Q: A site made of β-strands offers backbone groups that need hydrogen-bond partners, alongside greasy and charged side chains. How does a 74-residue minibinder satisfy that mixture on aminobenzoyl-glutamate utilization protein A from Enterobacteriaceae?

The target sequence is: MESLNQFVNSLAPKLSHWRRDFHHYAESGWVEFRTATLVAEELHQLGYSLALGREVVNESSRMGLPDEFTLQREFERARQQGALAQWIAAFEGGFTGIVATLDTGRPGPVMAFRVDMDALDLSEEQDVSHRPYRDGFASCNAGMMHACGHDGHTAIGLGAGALPLNSSSPDYMASSN

The starting binder is: RRRELIIIDLGDDPDDDMTLFPFEDDGRQRIVIMIFDSRGARENEIRVLRSYGFSRAEIEAAFAEAERERRRRQ

Here is the predicted structure of the unmutated complex.
Amino acid sequence: MESLNQFVNSLAPKLSHWRRDFHHYAESGWVEFRTATLVAEELHQLGYSLALGREVVNESSRMGLPDEFTLQREFERARQQGALAQWIAAFEGGFTGIVATLDTGRPGPVMAFRVDMDALDLSEEQDVSHRPYRDGFASCNAGMMHACGHDGHTAIGLGAGALPLNSSSPDYMASSN
Amino acid sequence: RRRELIIIDLGDDPDDDMTLFPFEDDGRQRIVIMIFDSRGARENEIRVLRSYGFSRAEIEAAFAEAERERRRRQ
């Protein structure tokens, strides 16, 4: 659809904002507490039904879980960095998973989008040759960096979540506030 | 037909993954966004998709199809 491309282009500022924010506050595996709360809030505001944390993360299948001290330290770090209080308890203990569901009211298949949200345990360069540093969004979390592009994939996942709601009105999402 | 499952992996090519897929005229369309830590995600994803009534075999076939489509884009 011609109007659908116009809608996607109108999302570009939001996608860029989300990507830079997730990159700046990079969170590696099982400590993505801040990222998860922000994603949950956006999908909730879009009308998705949410299942969070222990509801969707199998405890025994978690690979590479940090120790309890690290989980507690990073939970508090995420709170200090603006993780949303209304959602963060669902992810406590490193249960950082979200499933958001929308019944579009139209016939069609189940469309499942999968997104990895974790950063890697790597230190980010603090040099003007490195664009995130030069442009002011390099990770502020020592030893955690989005080197695999999952920050961008997470932002695009939020954008994809918004697209089905605009099937009858191209400007619907632009008027939210 | 309302049991048809299409999986979109947003981690492979974000720019290409913004393309909307055509909707079929069967069953109720549900948009499911699954966001997990990458380590061990597949078991959680399978559990979620099983809750929609898909068998493990159907789910694994859908993942295999997504991988074949990725490979065709040489």
């Amino acid at each position: 659809m011609e109007s659908l491309n116009q809608f996607v282009n109108s999302l570009a500022p939001k996608l860029s904002h989300w990507r830079r924010d997730f990159h700046h506050y990079a969170e590696s595996g099982w400590v993505e507490f801040r990222t998860a709360t922000l994603v949950a809030e956006e999908l909730h505001q879009l009308g998705y039904s949410l299942a969070l944390g222990r509801e969707v993360v199998n405890e025994s299948s978690r690979m590479g879980l940090p120790d309890e001290f690290t989980l507690q330290r990073e939970f508090e770090r995420a709170r200090q960095q603006g993780a949303l209080a209304q959602w963060i308890a669902a992810f406590e203990g490193g249960f950082t998973g979200i499933v958001a569901t929308l019944d579009t009211g139209r016939p069609g298949p189940v469309m499942a989008f999968r997104v990895d949200m974790d950063a890697l345990d790597l230190s980010e360069e603090q040099d003007v040759s490195h664009r995130p540093y030069r442009d002011g969004f390099a990770s502020c979390n020592a030893g955690m960096m989005h080197a695999c592009g999952h920050d961008g994939h997470t932002a695009i996942g939020l954008g994809a979540g918004a697209l089905p709601l605009n099937s009858s009105s191209p400007d619907y999402m632009a008027s939210s506030n | 037909r309302r049991r048809e499952l299409i999986i979109i992996d947003l981690g492979d090519d974000p720019d290409d993954d913004m393309t909307l897929f055509p909707f079929e005229d069967d069953g109720r369309q549900r948009i499911v966004i699954m966001i997990f830590d990458s380590r061990g995600a597949r078991e959680n994803e399978i559990r979620v998709l099983r809750s929609y009534g898909f068998s493990r075999a159907e789910i694994e076939a859908a993942f295999a199809e997504a991988e074949r489509e990725r490979r065709r884009r040489q």

A: It begins by pairing its first and third strands with target strands, while a helix and several loops add side-chain contacts. Every effect here comes from comparing modelled interfaces, so structures and outcomes alike are computed rather than measured. Each variant is built on, and judged against, the best design so far, the incumbent.

Q: What does E43F do in the binder's first helix?

A: It is predicted to be tolerated, and the incumbent stays. Glu43 only grazes the target's Ser61, whereas the phenylalanine rests against both Ser61 and Asn58. Binder Leu10 meanwhile loses target Ile156, which may offset any gain.

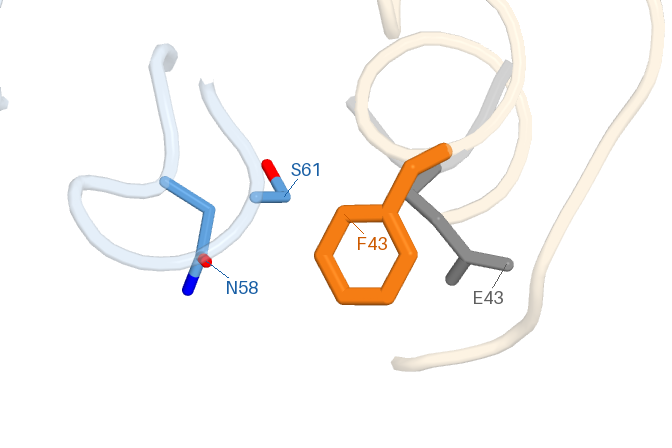
E43F, with the old side chain in gray, the new one in orange and target Asn58 and Ser61 in blue. Dashes in these pictures mark polar contacts in a single prediction; the discussion ignores those that don't recur across predictions.

Q: And E45S, in the same helix?

A: That is expected to hurt. Glu45 lies against the target's Arg114 and forms a salt bridge with it, and the serine variant cannot be placed reliably. A short, neutral side chain presumably cannot replace that pairing.

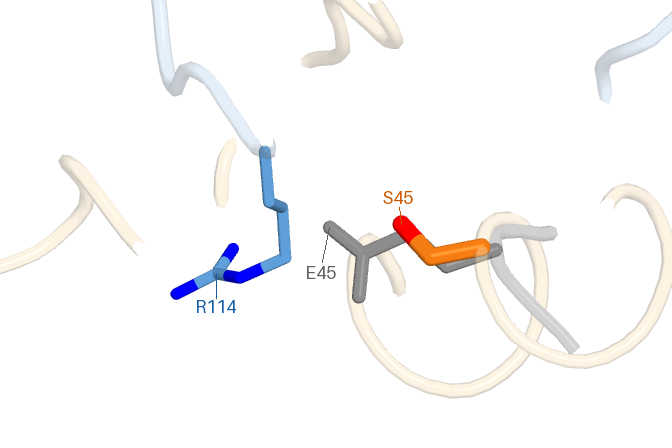
E45S beside target Arg114.

Q: How do P14A, F23R and F54V fare together?

A: They are predicted to be tolerated, without displacing the incumbent. In the binder's loops, Pro14 leans on target His153 and Ile156, and Phe54 on target Val110; second-strand Phe23 just brushes target Pro109. None of the replacements holds a lasting contact, though binder Ile35 gains target Ile98. The old contacts seem dispensable in this pose.

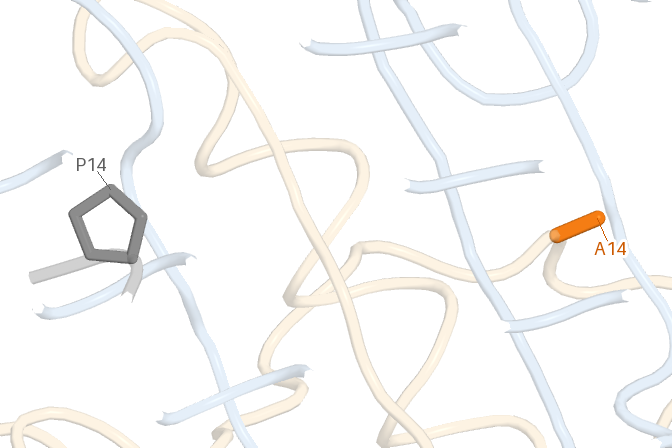
P14A, with the old binder laid onto the new pose and no target residue near enough to draw.

Q: What about F36M, in the third strand?

A: The mutation is predicted to be damaging. Phe36 covers target Val56, Val57, Gly97 and Val99, while its backbone pairs with target Val115 and Met117. With methionine, no dependable binding mode emerges. Its flexible chain may support this strand less well than the ring does.

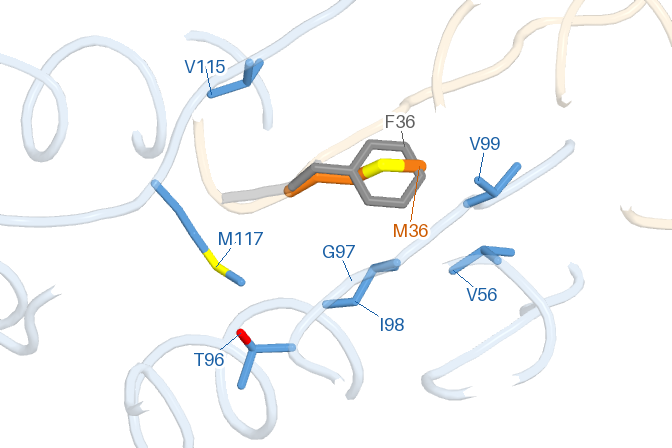
F36M among target Val56, Gly97, Val99, Val115 and Met117.

Q: Suppose the variant carries I8Y, G27N and S38H?

A: The set is expected neither to help nor to hurt, and is not kept. First-strand Tyr8 adds target Met111 to the existing contact with target Phe113. In the loops, Asn27 gains a backbone hydrogen bond to target Gly108, and His38 preserves serine's bonds to target Asp118. Binder Asp37 loses its packing against target Glu32. Added contacts need not mean a better design.

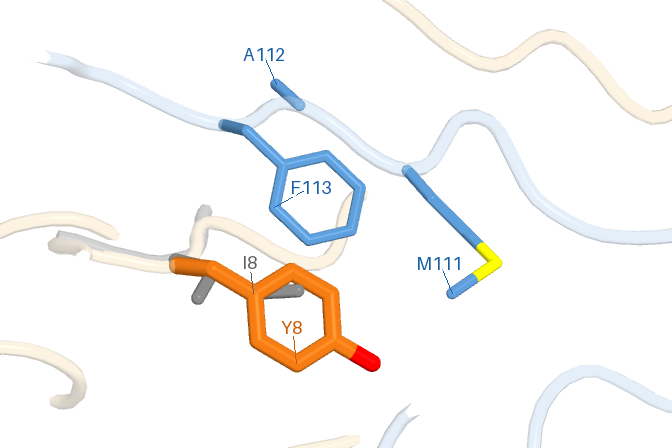
I8Y near target Met111, Ala112 and Phe113.

Q: What happens with D9Y, P14D and R39K?

A: Together they are expected to hurt. In the incumbent, Asp9 forms a salt bridge with target Arg114, Pro14 meets target His153 and Ile156, and loop residue Arg39 bonds to the backbone of target Gly29 and touches target Met63. The variant has no trustworthy placement. Losing the salt bridge is a plausible cause, but no mutation is isolated.

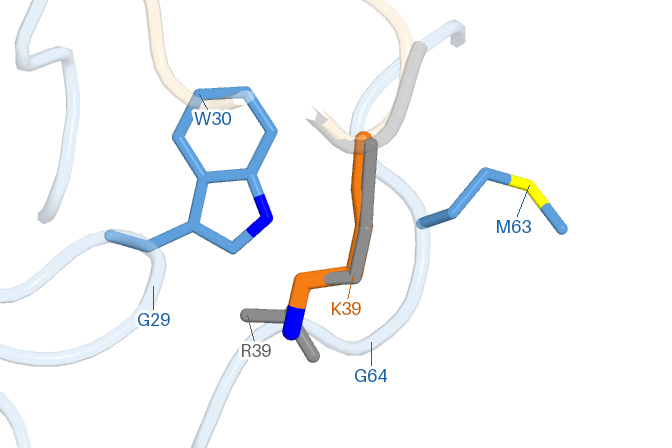
R39K with target Gly29, Trp30, Met63 and Gly64.

Q: And I33L, D37G and E43Q?

A: These are predicted to be tolerated, so the incumbent stands. Third-strand Leu33 retains target Tyr48 and adds target Leu43 and Phe113. Gly37 removes a charge near the target's acidic Glu32 and Asp118, but gives up a hydrogen bond to target Trp30. Gln43 stays peripheral. Gains and losses may cancel.

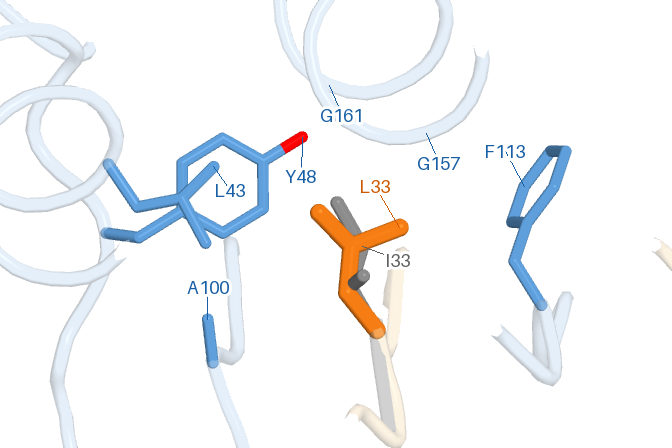
I33L among target Leu43, Tyr48 and Phe113.

Q: What comes of T19V, Q29R and I31L?

A: This variant is predicted to be advantageous and becomes the incumbent. Third-strand Leu31 keeps target Met111 and Phe113, exchanging target Tyr48 and Thr104 for Pro164. Loop residue Arg29 holds only target Thr104, where glutamine also bonds to target Arg106 and Gly108. Binder position 19 has no stable contact either way. More hydrophobic surroundings for Leu31 might contribute, but the contacts do not clearly explain the gain.

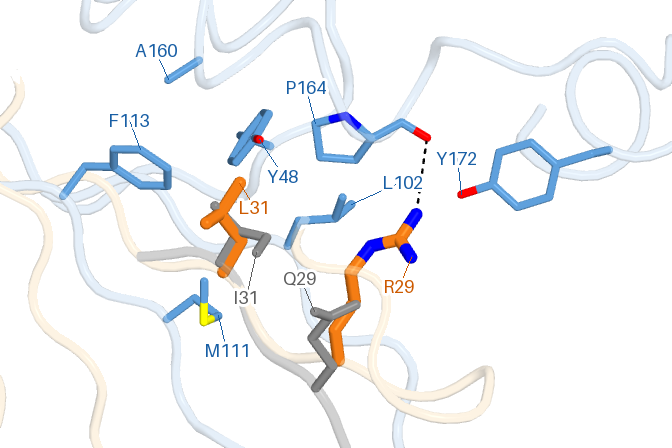
Q29R and I31L with target Tyr48, Met111, Phe113 and Pro164.

Q: How does the loop mutation G11T compare with that incumbent?

A: It is expected to hurt. Gly11 hardly reaches target His153, while threonine hydrogen-bonds to target Arg114 and lies against target Val115 and Asp116. However, binder Met34, Asp37 and Arg39 lose packing elsewhere, so the new side chain may disturb the neighbouring interface.

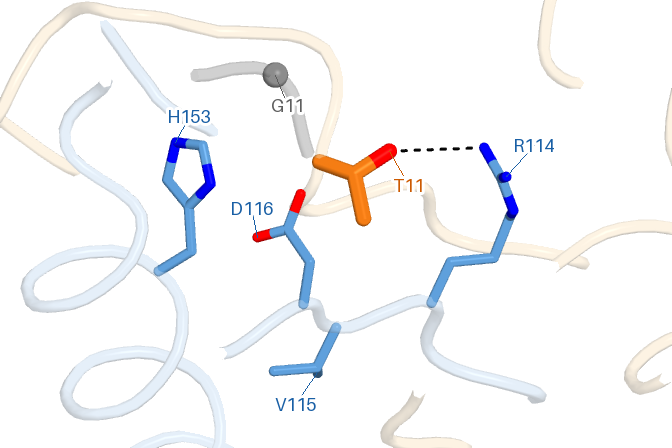
G11T near target Arg114, Val115, Asp116 and His153, with the old binder laid onto the new pose.

Q: What does E45D do?

A: It is predicted to be damaging. The shorter acid retains the salt bridge to target Arg114 and no longer sits close to target Asp116. Binder Ile35 loses target Ile98, while binder Tyr52 gains target Thr101. These changes offer no clear explanation.

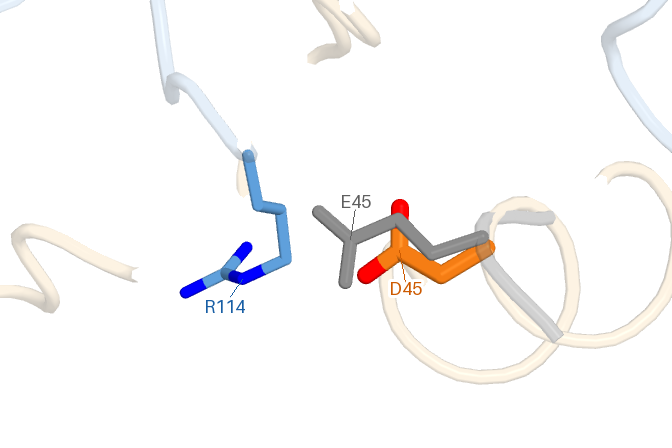
E45D beside target Arg114.

Q: And R29L?

A: Leucine is expected to hurt here. It adds backbone bonds to target Arg106 and Gly108 beyond arginine's hold on target Thr104, and nestles against target Pro109 and Met111. The richer contacts leave the result unexplained.

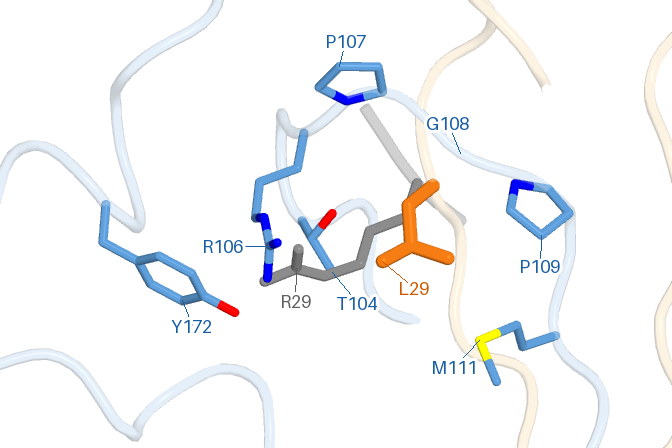
R29L with target Thr104, Arg106, Gly108, Pro109 and Met111.

Q: What about I8T with D9L, in the first strand?

A: The pair is predicted to be severely damaging. Thr8 preserves isoleucine's backbone pairing and its contact with target Phe113, but Leu9 loses the salt bridge to target Arg114. That suggests the charge matters, although a more polar residue beside the target's Phe113 could also be costly.

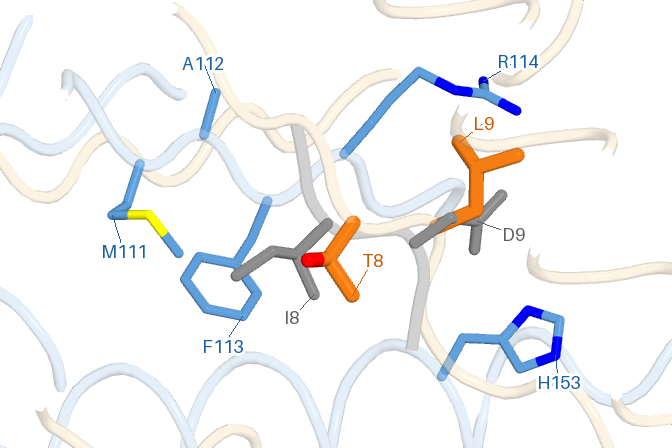
I8T and D9L near target Ala112, Phe113 and Arg114.

Q: How do L31V and D37T fare?

A: They are expected to help, and both enter the incumbent. Val31 trades target Met111 for Tyr48 and keeps its backbone bond to target Leu102. Thr37 still bonds to the backbone of target Trp30 and adds hydrogen bonds to target Glu32 and Thr96. A neutral hydroxyl plausibly suits this acidic patch better than aspartate, and valine favors strands, but their contributions cannot be separated.

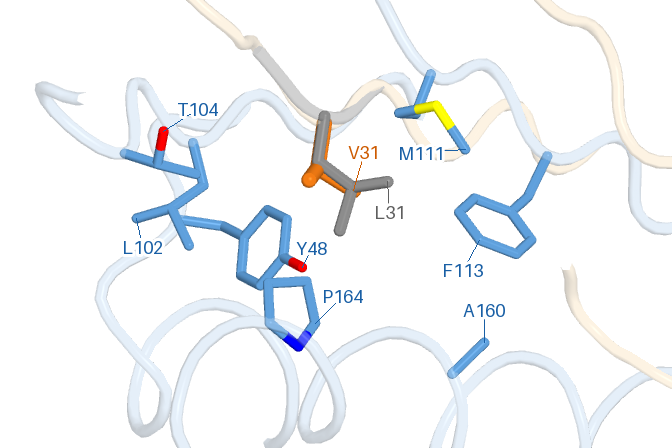
L31V among target Tyr48, Leu102, Met111, Phe113 and Pro164.

Q: What does P22Q do in the second strand?

A: It is predicted to be highly advantageous, giving a new incumbent. Pro22 has no persistent contact, whereas Gln22 lies against target Pro109 and Met111, and the binder shifts position. Its Met18 reaches target His153, its Leu20 meets target Met111, and its Val19 pairs with the backbone of target Arg114. Binder residues 4 to 6 give up contacts. Proline lacks an amide hydrogen and distorts strands, so removing it probably frees the second strand to pair with the target.

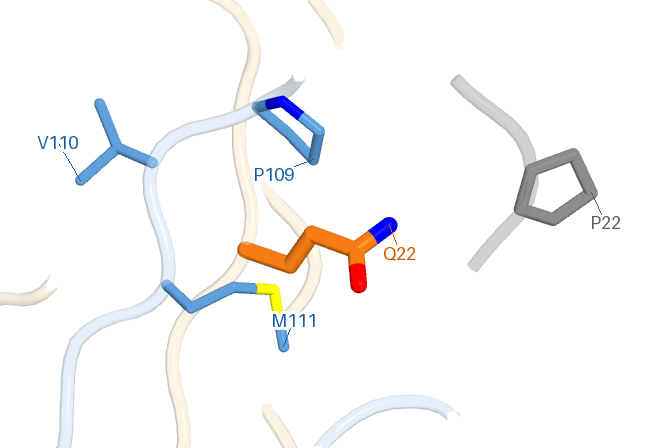
P22Q with target Pro109, Val110 and Met111, the old binder laid onto the new pose.

Q: And D16M, F36V and E45D together?

A: The combination is expected to help and is carried forward. In the loop, Met16 bonds through its backbone to target Arg114, where aspartate scarcely meets the target, and binder Asp17 gains backbone pairing with target Asp116. Val36 keeps its strand bonds but loses the ring's contacts with target Val56, Gly97 and Val99. Asp45 retains the salt bridge. Since E45D alone is predicted to hurt an earlier incumbent, either its setting matters or the other mutations outweigh it.

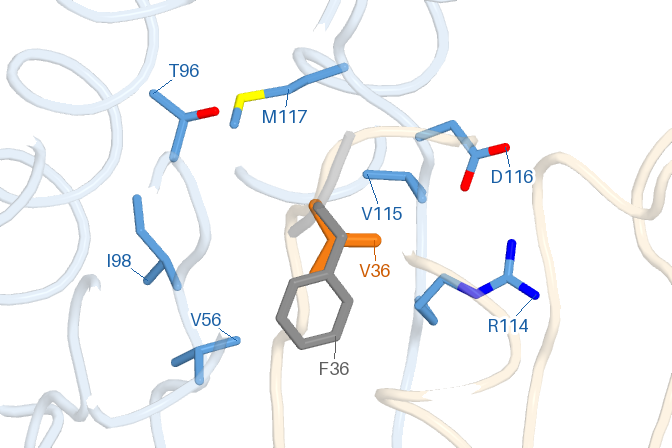
F36V near target Val56, Arg114, Val115 and Met117.

Q: What follows from L20T and R29S?

A: They are expected to hurt badly. Thr20 loses leucine's contact with target Met111. Ser29 still holds target Thr104, but lacks the backbone bonds to target Arg106 and Gly108 and the reach to target Leu165 that arginine has in this incumbent. Binder Met16 and Asp17 also lose their backbone bonds, suggesting that the disruption spreads.

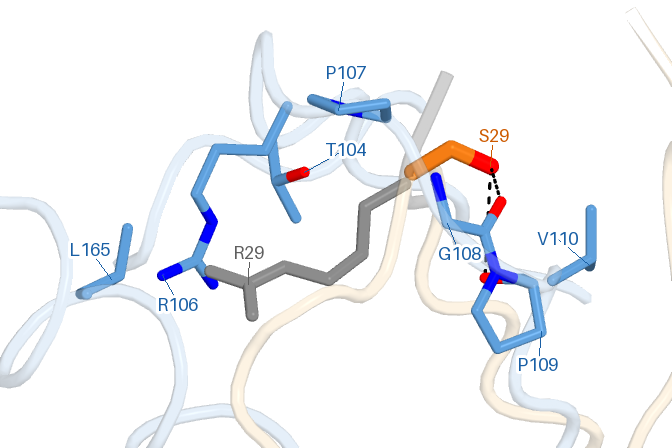
R29S with target Thr104, Arg106, Gly108, Pro109 and Leu165.

Q: What about Q22R, G27H and R30Y?

A: That variant is predicted to be very damaging, and its position on the target is uncertain. In the incumbent, Gln22 touches target Pro109 and Met111, Arg30 pairs with their backbones, and Gly27 bonds to target Gly108. Bulkier residues may crowd this region, though none can be singled out.

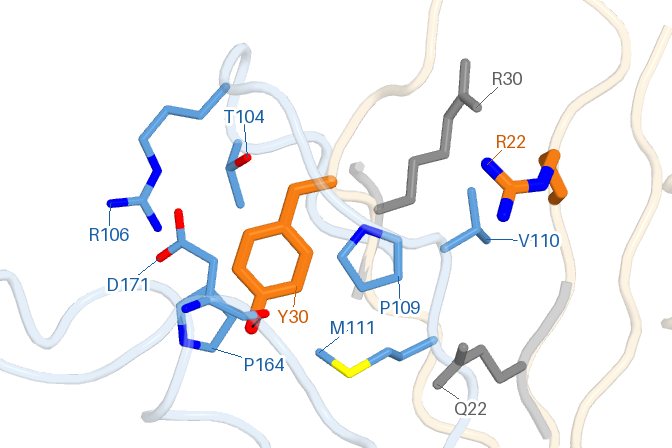
R30Y and Q22R near target Arg106, Pro109, Val110 and Met111.

Q: And Q22L, F23W and I35F?

A: These are expected to hurt greatly, leaving no reliable pose. Besides the contacts of binder Gln22, they put at risk Phe23's pairing with target Val110 and Ile35's fit among target Val39, Val115, Met117 and Thr154. Phenylalanine may overfill that pocket, but either other mutation could be responsible.

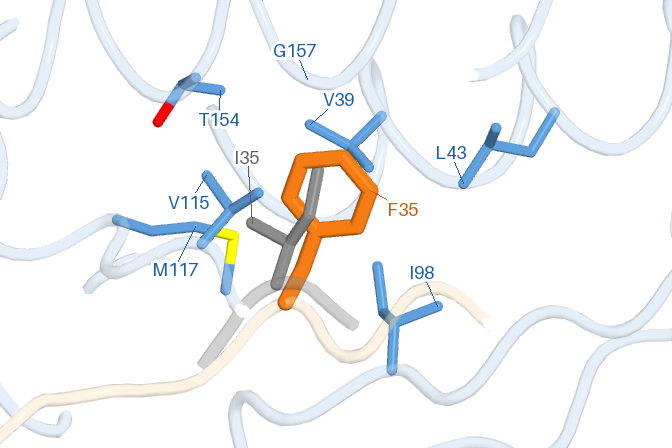
I35F among target Val39, Ile98, Val115, Met117 and Thr154.

Q: Which design comes out best overall?

A: The incumbent carrying D16M, T19V, P22Q, Q29R, I31V, F36V, D37T and E45D. Together these are predicted to be highly advantageous over the start, with a confidently modelled interface.

Its sequence is: RRRELIIIDLGDDPDMDMVLFQFEDDGRRRVVIMIVTSRGARENDIRVLRSYGFSRAEIEAAFAEAERERRRRQ

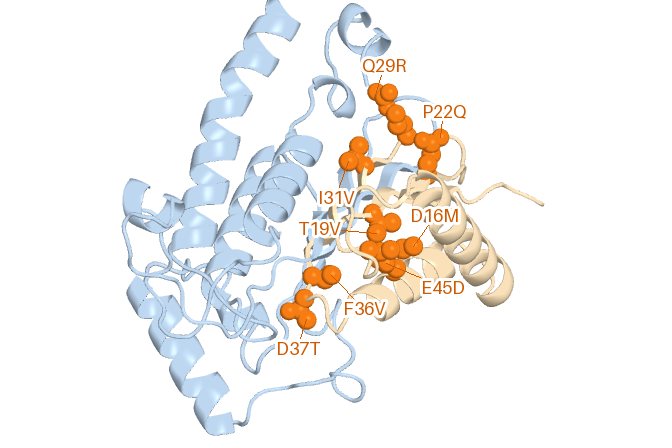
The whole final complex, with the target pale blue, the binder pale orange and side chains that differ from the start as orange spheres.

Q: So what does this target want from a binder?

A: The predictions favor backbone pairing along the target's stretch from Pro109 to Met117, supplied by binder residues 17 to 23 and 30 to 36, with proline kept out of position 22. They favor aliphatic side chains at binder positions 31, 33 and 35, facing the hydrophobic surface around target Tyr48, Phe113 and Val115, and probably leucine at 20 against target Met111. Binder position 36 accommodates phenylalanine or, in combination, valine, while methionine is disfavored in the starting design.

Around that core, they favor an acid at binder position 45 for target Arg114, a neutral hydrogen-bonding residue at 37 beside target Glu32, and arginine over leucine at 29. They caution against threonine at binder position 11, against removing acids that pair with target Arg114, and against enlarging several side chains at once along the paired strands. Preferences drawn from grouped mutations remain the least certain.